# A nanobody against a PaaI family thioesterase

The site on this Thermomonosporaceae PaaI family thioesterase posed a problem of mixed chemistry. Its β-strands and adjoining loops set acidic and basic side chains among small hydrophobic patches, so a binder had to cover nonpolar surface while accommodating nearby charges.

Target sequence: MSGVTVKPEEILRDNFAPWVLELGLVPEEVGEDGAVLRLPWSERLAREGGALSGQALMAAADTTVVIAVSAAKGAFVPMTTVQLSTSFQRPVVGRDVLVHARLTKLGRTLAFAEIDMTADSKIVAHATAVYAIIG

Starting nanobody: QVQLVESGGGLVQPRGSLRLSCAASGFVSSIRLMSWYRQAPGKEREMVSTINLWLGYANYSDSVKGRFTISRDNAKNTVYLHMNSLKPEDTAVYYCNADDGNDSPWGQGTQVTVSS

This is the structural model for those sequences.
């Protein structure tokens, strides 16, 4: 990720509620138009039946887009989620999830993103999102 | 209804290079991920590299990171595995896999043999 100077670990630490931090997201790549964060497997994020909860996946996707937008802007920017639409396509058990977010449009007031979530090199969920940039 | 055809395998000396190709045909517009896997005799099939065709992100197993590169040519519906610094332990049948979030078809495989 040459050319990007944003420190995603600091953005995560400094700008999210404690329960979001408890997801344990690990930045893997941050670029000019996207980010990849890893959601480590944790039994506490599983729903009844043992599969990773949709809420954890949605929270991971939402957080990853905030990282991607902040990196593209060069610093954390306040934003609010307008829309996050997620399709859950495969259950996840005992595997880390890679959350791949790409900004499809980044304006002054709106950001649009697509997100693929993968485990074992298979799509497990897909999302689209819109964010209002407040600042 | 996606068909995958691998090519480019063969016999190569240690520290040599090969480029594998996987050409996709049929209903290719739904494919989101393409991956390379390999299976050595007596071992389980293991992931080598994956590329997201829409978002452009790639990842690699630890055993090949820094030596192998996955790339795509969307106009030809083809992904490549560029293999450098080959070692005898890279000897395997290499398989291409495509994923659209529902089905995950496999190619027939191409043999890579790295001689001692």
């Amino acid at each position: 990720m040459s050319g990007v100077t944003v420190k995603p670990e600091e953005i995560l630490r400094d700008n999210f509620a404690p329960w979001v931090l408890e997801l344990g997201l690990v930045p893997e790549e941050v670029g000019e138009d996207g980010a990849v964060l890893r959601l480590p497997w944790s039994e506490r994020l599983a729903r009844e039946g043992g599969a990773l909860s949709g809420q954890a996946l949605m929270a991971a996707a939402d957080t990853t887009v905030v990282i991607a937008v902040s990196a593209a802007k060069g610093a954390f920017v306040p934003m609010t989620t307008v829309q996050l639409s997620t399709s859950f396509q495969r259950p996840v058990v005992g595997r880390d999830v890679l959350v791949h977010a790409r900004l499809t449009k980044l304006g002054r007031t709106l950001a649009f993103a697509e997100i693929d979530m993968t485990a074992d090199s298979k799509i497990v969920a897909h999302a689209t999102a819109v964010y209002a940039i407040i600042g | 209804q996606v068909q995958l055809v691998e090519s480019g395998g063969g016999l190569v000396q240690p520290r040599g290079s090969l480029r594998l190709s996987c050409a996709a045909s049929g209903f290719v517009s739904s494919i989101r991920l393409m991956s390379w896997y390999r299976q050595a005799p007596g071992k389980e099939r293991e992931m080598v590299s994956t590329i997201n065709l829409w978002l452009g992100y790639a990842n690699y197993s630890d055993s090949v990171k820094g030596r192998f590169t996955i790339s795509r040519d969307n106009a030809k519906n083809t992904v490549y595995l560029h293999m450098n610094s080959l070692k005898p332990e890279d000897t395997a049948v290499y398989y291409c896999n495509a994923d659209d979030g529902n089905d995950s078809p496999w190619g027939q495989g191409t043999q890579v043999t790295v001689s001692s």

All structures and binding outcomes here were predicted by computation, and none was measured. Residues are numbered sequentially along each chain, not by an antibody scheme. Every mutation was in the nanobody, and each mutant was made from and compared with the current lead, initially the starting design.

## CDR2 and the strand surface

Tyr57→Lys/Gly101→Arg was expected to be a much weaker binder. In CDR2, Tyr57 had rested against target Val36 and His100 and hydrogen-bonded to the backbone of Ala35 and Ala101. Gly101, in CDR3, had only grazed the target's Gln89, Arg90 and Ile123. The mutant could not be placed reliably, and either mutation might have been responsible.

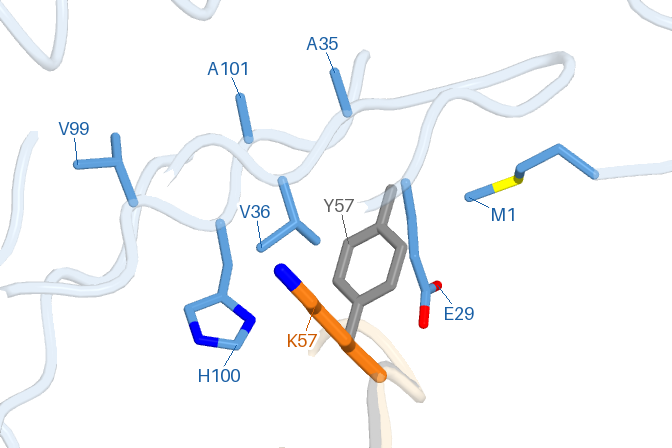
Tyr57→Lys overlaid on the earlier pose near target Ala35, Val36, His100 and Ala101, with the old side chain gray, the new one orange and target residues blue. These views use one predicted model apiece and draw its polar contacts as dashes; the text follows the consensus of the predictions, so the two can differ.

Tyr57→Arg, on its own, was predicted to be very harmful. No dependable binding mode emerged, so changing this position was enough to unsettle the model. Arginine can donate hydrogen bonds, but its flexible, charged side chain was probably a poor substitute for a ring lying against target Val36 and His100.

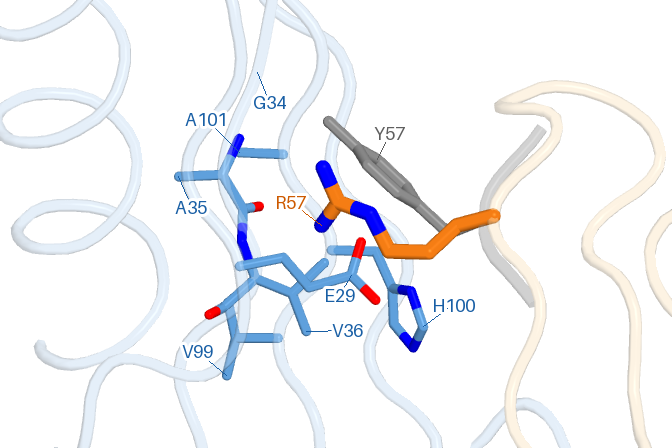
Tyr57→Arg overlaid on the earlier pose beside target Glu29, Val36 and His100.

With Thr50→His, also in CDR2, the modelled interaction got weaker. Threonine had fitted against target Ser121 and formed a hydrogen bond with it, whereas the mutant's placement was uncertain. The larger imidazole may have been hard to accommodate there.

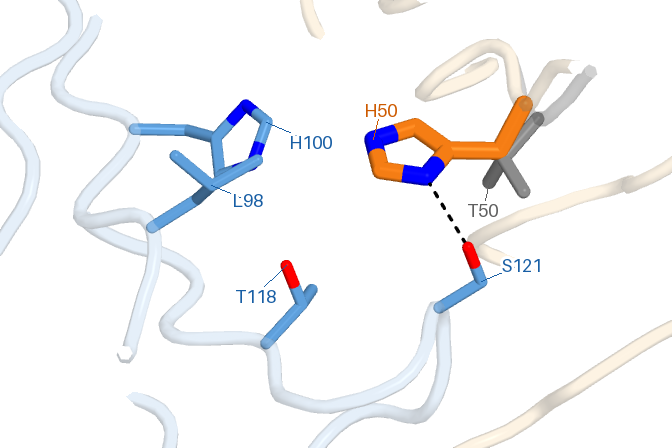
Thr50→His with target Leu98, His100, Thr118 and Ser121.

## CDR1 and the stretch around target Ile123

Leu33→Ser/Asp103→Glu was far inferior by the score. Leu33, in CDR1, had nestled among target Thr118, Ser121, Lys122 and Ile123, while Asp103, in CDR3, had only brushed Arg90. The model found no convincing arrangement for the pair. Losing leucine's hydrophobic bulk seemed the likelier cause, though the two changes were not separated.

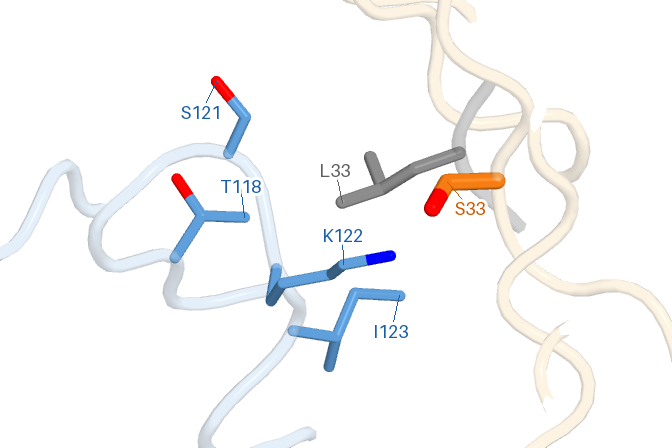
Leu33→Ser among target Thr118, Ser121, Lys122 and Ile123.

The single mutation Leu33→Asp made the modelled interaction much weaker. It too left the binding mode unresolved, despite the nearby positive charge of target Lys122. Leucine had presumably been covering nonpolar atoms, and a carboxylate in its place would give up water with little compensation.

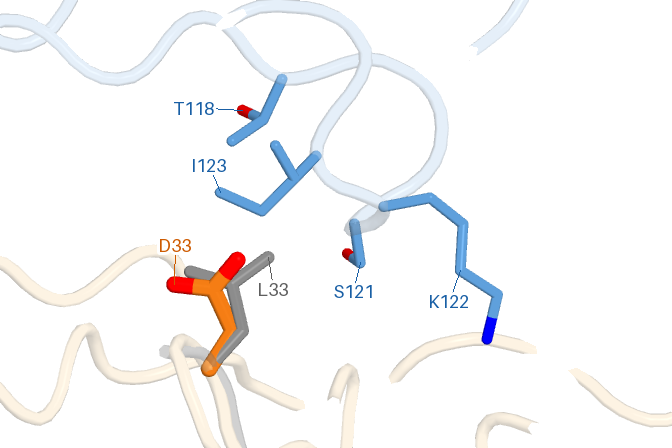
Leu33→Asp overlaid on the earlier pose at target Thr118, Ser121, Lys122 and Ile123.

## CDR2 and target residues Glu29 to Val36

Tyr57→Asp was predicted to be strongly harmful. No trustworthy complex replaced the one in which tyrosine had met target Val36, His100 and the adjacent backbone. Both signs of charge had now fared badly here, which pointed to a need for the large, neutral aromatic side chain.

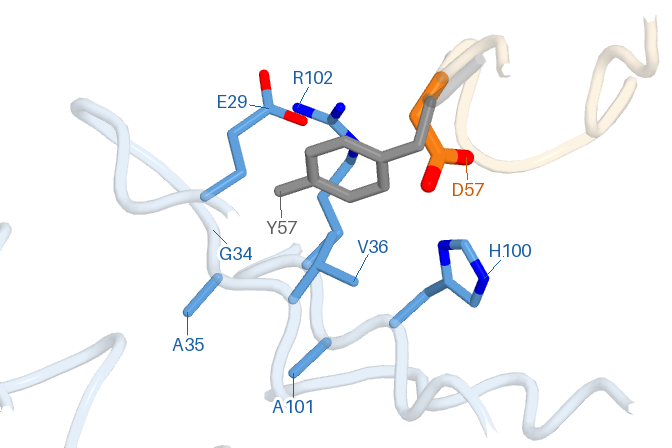
Tyr57→Asp near target Glu29, Ala35, Val36 and His100.

Asn52→Met/Leu55→Arg, both in CDR2, was expected to be a stronger binder and became the current lead. Asn52 had hydrogen-bonded to target Asp116; methionine instead lay against Asp116 and His100. Leu55 had touched target His100, Arg102 and Asp116, whereas arginine reached Glu29 and Asp33 and formed salt bridges with them.

The binder's Arg32 also gained close contact with Asp116, and its Trp54 with target Ala101 and Arg102. Added nonpolar contact and complementary charge were both plausible contributors, but neither mutation could be credited alone.

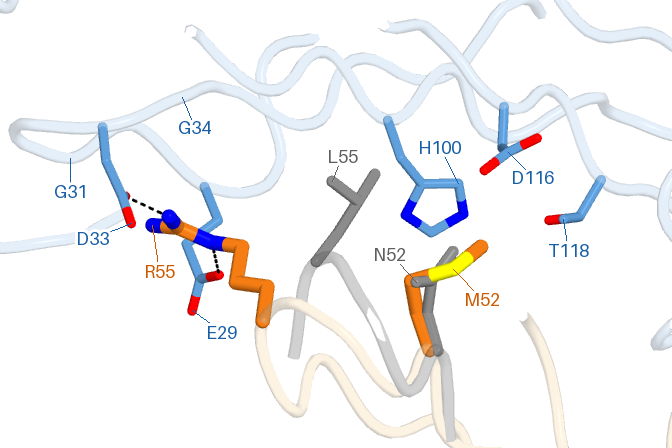
Asn52→Met/Leu55→Arg with target Glu29, Asp33, His100 and Asp116, the old binder overlaid on the new pose.

## The rim at target Ser121 and Ile123

Ser35→Asn, in CDR1, was superior by the score and was carried forward. Serine had scarcely reached target Ser121, but the longer asparagine hydrogen-bonded to its backbone. That bond apparently outweighed the loss of close contact between binder Thr50 and the same serine.

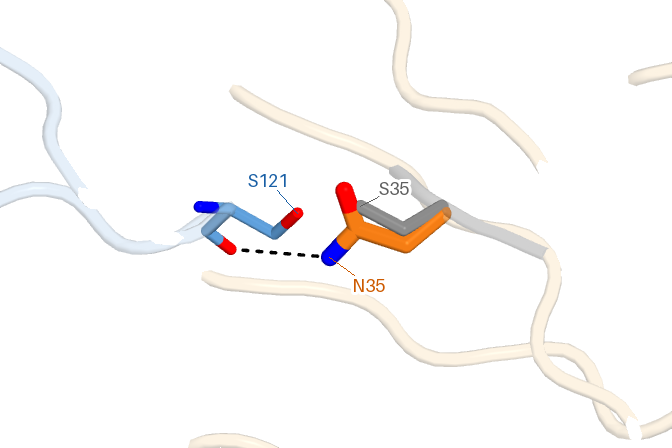
Ser35→Asn beside target Ser121.

The modelled interaction got weaker with Asp100→Glu in CDR3. Aspartate had made only marginal contact with target Ile123, and glutamate kept no consistent contact at all. The charge was unchanged, and so small a difference in contacts did not explain the result.

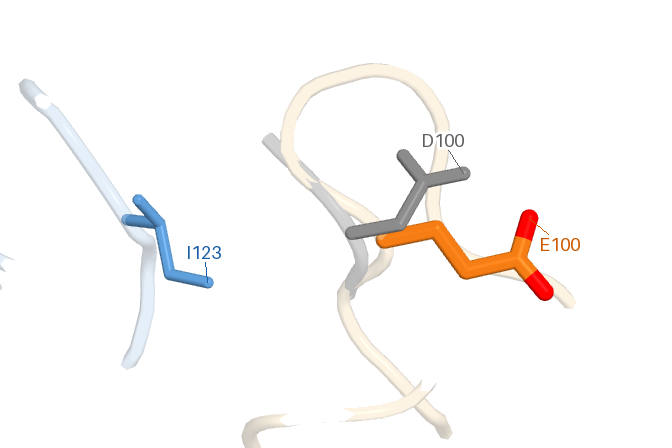
Asp100→Glu near target Ile123.

## CDR2 around target His100 and Arg102

Trp54→Phe was predicted to be helpful, and the mutant took over as the current lead. Tryptophan had spread across target Asp33, Ala101 and Arg102, while phenylalanine touched only Arg102. The neighboring binder residue, Arg55, gave up some contact with Glu29 but settled against target Gly34 and Arg102, hydrogen-bonding to the Gly34 backbone. The smaller ring may have made room for this adjustment.

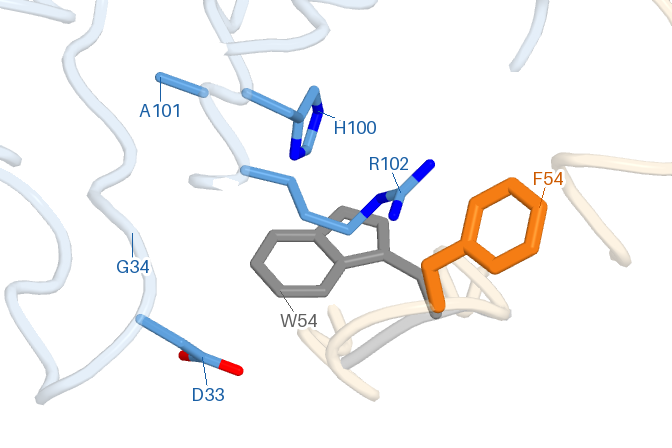
Trp54→Phe with target Asp33, Gly34, Ala101 and Arg102.

Met52→Lys was expected to be a far weaker binder. Methionine had lain against target His100 and Asp116, and with lysine the complex could not be modelled with any certainty. Although Asp116 offered an opposite charge, the position was probably too enclosed for an ammonium group. Both residues accommodated here so far, asparagine and methionine, were neutral.

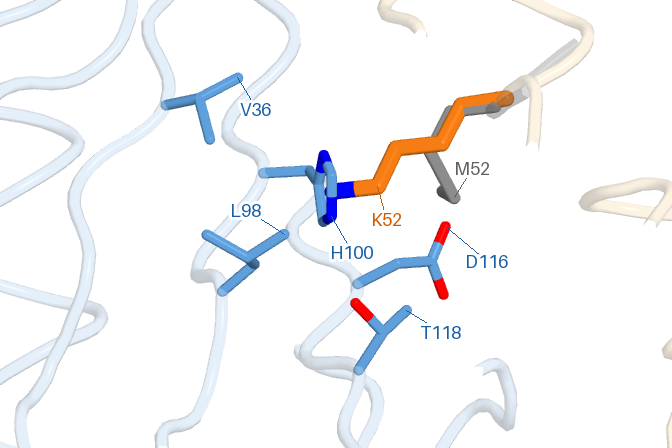
Met52→Lys overlaid on the earlier pose near target Leu98, His100, Asp116 and Thr118.

With Phe54→Gln the modelled interaction got stronger, giving a new current lead. Glutamine preserved the contact with target Arg102 and added a hydrogen bond to it, which a phenyl ring could not supply. Binder Met52 also extended its contact to Thr118. Position 54 thus seemed to need no ring and to benefit from a partner for the guanidinium group.

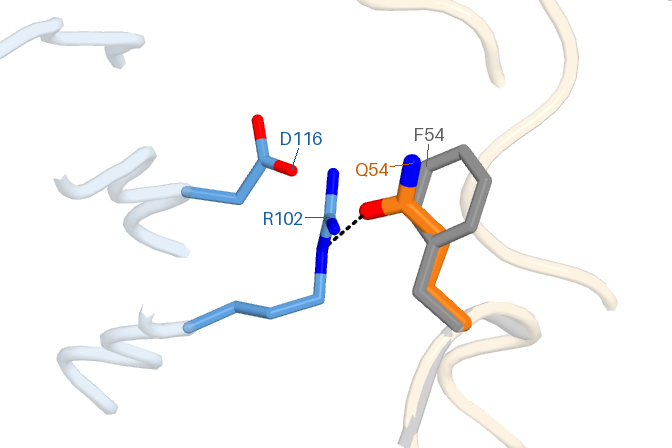
Phe54→Gln with target Arg102 and Asp116.

## CDR3 and CDR1 near target Arg90 and Ile123

Asp99→Ile, in CDR3, was inferior by the score. Aspartate had formed a salt bridge with target Arg90, leaned on Lys122 and hydrogen-bonded to the Ile123 backbone. Isoleucine offered only nonpolar contact with Ile123. Binder Thr50 picked up a hydrogen bond to Ser121, but Leu33 lost touch with Ser121 and Lys122, and framework Tyr37 with Ser121. The carboxylate had probably helped hold this edge in place.

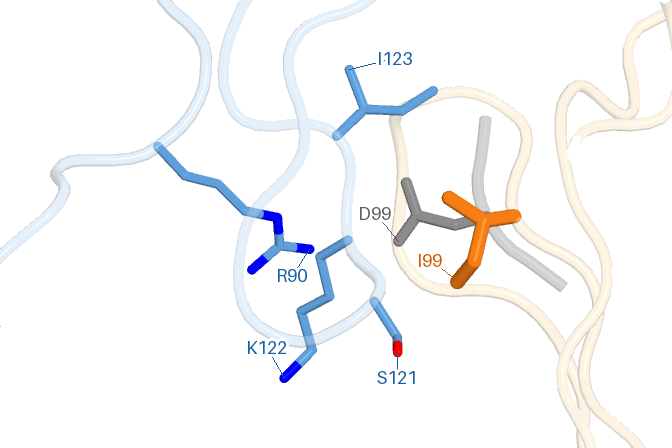
Asp99→Ile among target Arg90, Ser121, Lys122 and Ile123.

Leu33→His was predicted to be severely harmful. In the current lead, leucine sat against target Ser121, Lys122 and Ile123; the histidine mutant had no reliable placement. Together with the aspartate result and, less directly, the serine one, this suggested that bulk alone was insufficient and that the spot favored an aliphatic side chain.

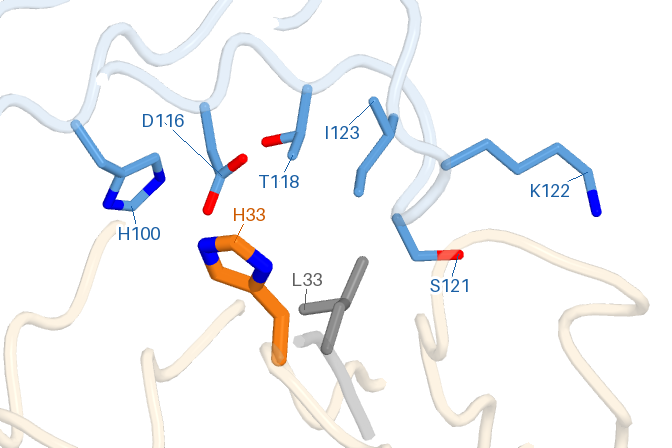
Leu33→His with target Thr118, Ser121, Lys122, Ile123 and their neighbors.

Arg32→Asn, in CDR1, was predicted to be harmless, though it brought no gain and was not kept. Arginine had formed a salt bridge with target Asp116 and lain along Ile123. Asparagine made a hydrogen bond to Asp116 instead, and binder Tyr37 slipped away from Ser121. A neutral polar partner for Asp116 appeared to be enough.

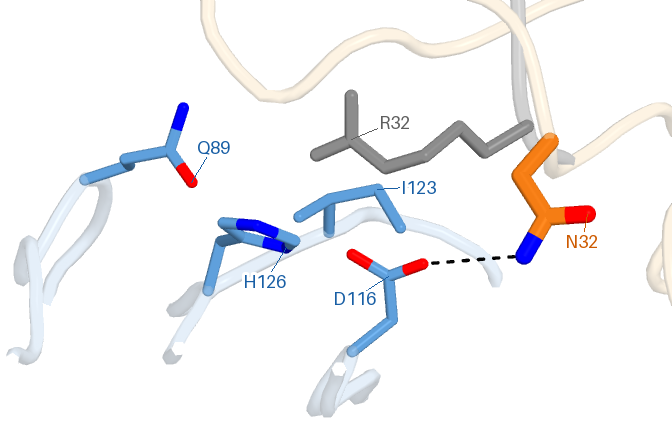
Arg32→Asn near target Gln89, Asp116, Ile123 and His126.

Asp103→Tyr left the modelled interaction essentially unchanged, and the current lead was retained. Both side chains merely skimmed target Arg90. Tolerance of such different chemistry suggested that this CDR3 position lay at the fringe of the interface.

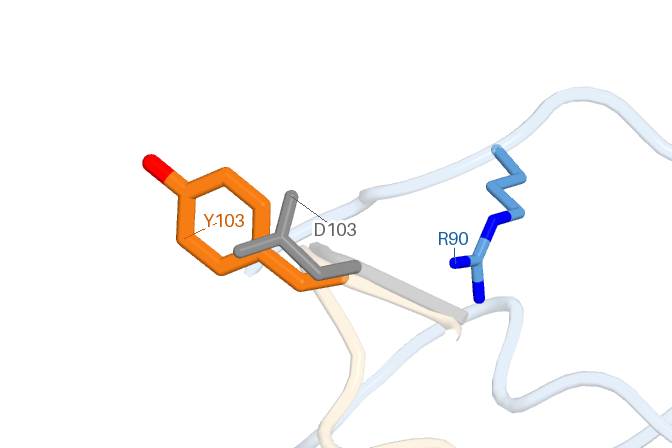
Asp103→Tyr beside target Arg90.

## CDR2 between target Glu29 and Asp116

Met52→Ser/Arg55→Leu was far inferior by the score. Methionine had covered target His100, Asp116 and Thr118, while serine hardly reached Asp116. Arginine's salt bridges to Glu29 and Asp33 and its hydrogen bond to Gly34 disappeared. Leucine lay against target Glu114 and Asp116 instead, with its backbone hydrogen-bonded to Arg102.

The whole nanobody shifted. Its Tyr57 now hydrogen-bonded to Asp116, and its Leu33 left Ser121. Its Arg32 abandoned Asp116 for a hydrogen bond to target Gln89, close to the like charge of Arg90. Positions 52 and 55 together seemed to set the orientation, although their separate shares remained unknown.

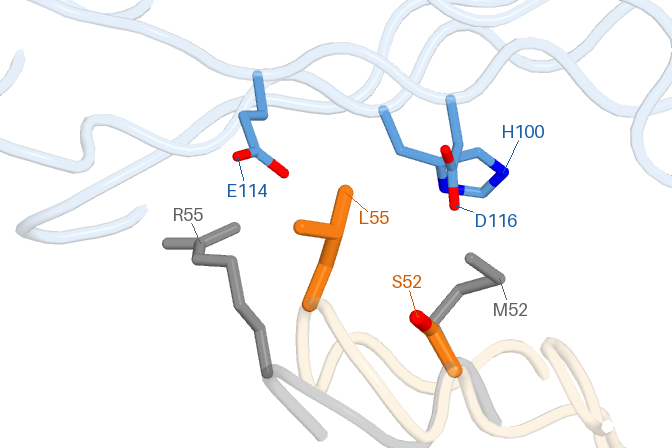
Met52→Ser/Arg55→Leu with target His100, Glu114 and Asp116, the old binder overlaid on the new pose.

## The loop at target Ser121

Asn35→Ala/Ser104→Gly was expected to be a weaker binder. Alanine could not reproduce asparagine's hydrogen bond to the target Ser121 backbone, and glycine lost the faint contacts that Ser104, in CDR3, had made with Arg90 and Lys122. Binder Tyr37 also parted from Ser121. The earlier Ser35→Asn result made position 35 the likelier cause, but added flexibility from glycine could not be excluded.

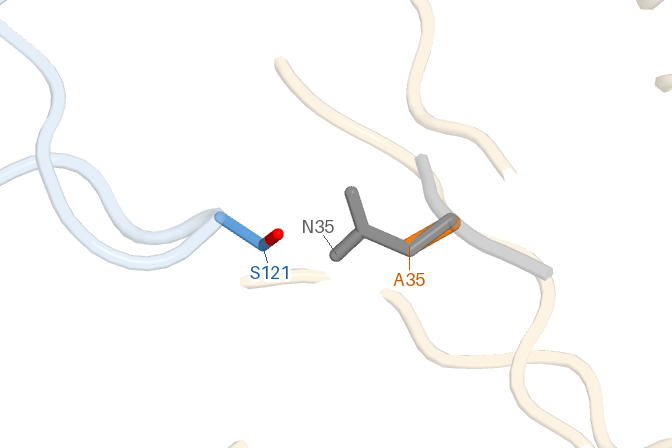
Asn35→Ala beside target Ser121.

## The resulting complex

The best design overall was the lead established by Phe54→Gln. Relative to the start it carried Ser35→Asn/Asn52→Met/Trp54→Gln/Leu55→Arg. It was far superior by the score, and its interface was predicted with confidence.

Final nanobody: QVQLVESGGGLVQPRGSLRLSCAASGFVSSIRLMNWYRQAPGKEREMVSTIMLQRGYANYSDSVKGRFTISRDNAKNTVYLHMNSLKPEDTAVYYCNADDGNDSPWGQGTQVTVSS

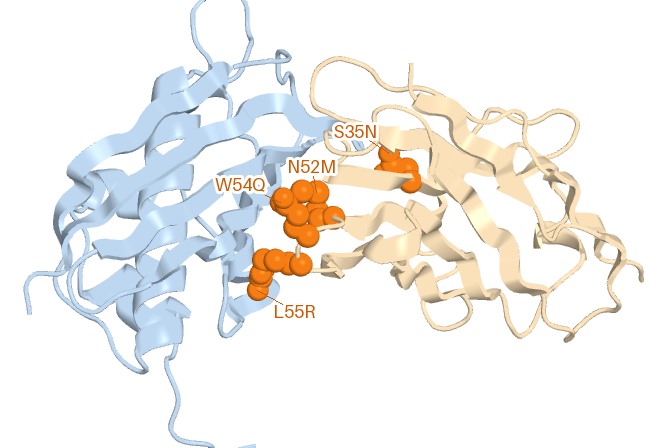
The final complex, with the target pale blue, the binder pale orange and side chains that differ from the start as orange spheres.

## What this target wants from a binder

The predictions favored a core of uncharged side chains. Binder position 33 suited leucine against target Ser121, Lys122 and Ile123. Position 57 suited tyrosine, which finally rested on Glu29, Val36 and His100. Position 52 did well as methionine over His100, Asp116 and Thr118, a choice introduced together with Arg55.

Around that core, the models favored polar groups with specific target partners: arginine at 55 for Glu29 and Asp33, glutamine at 54 for Arg102, asparagine at 35 for the Ser121 backbone, and aspartate at 99 for Arg90 and the Ile123 backbone. Position 32 accepted arginine or asparagine opposite Asp116, and position 103 accepted aspartate or tyrosine.

The predictions argued against polar replacements for Leu33, charged replacements for Tyr57, lysine at 52, histidine at 50, isoleucine at 99 and glutamate at 100. A nearby opposite charge was not reason enough to put a charged residue in the core.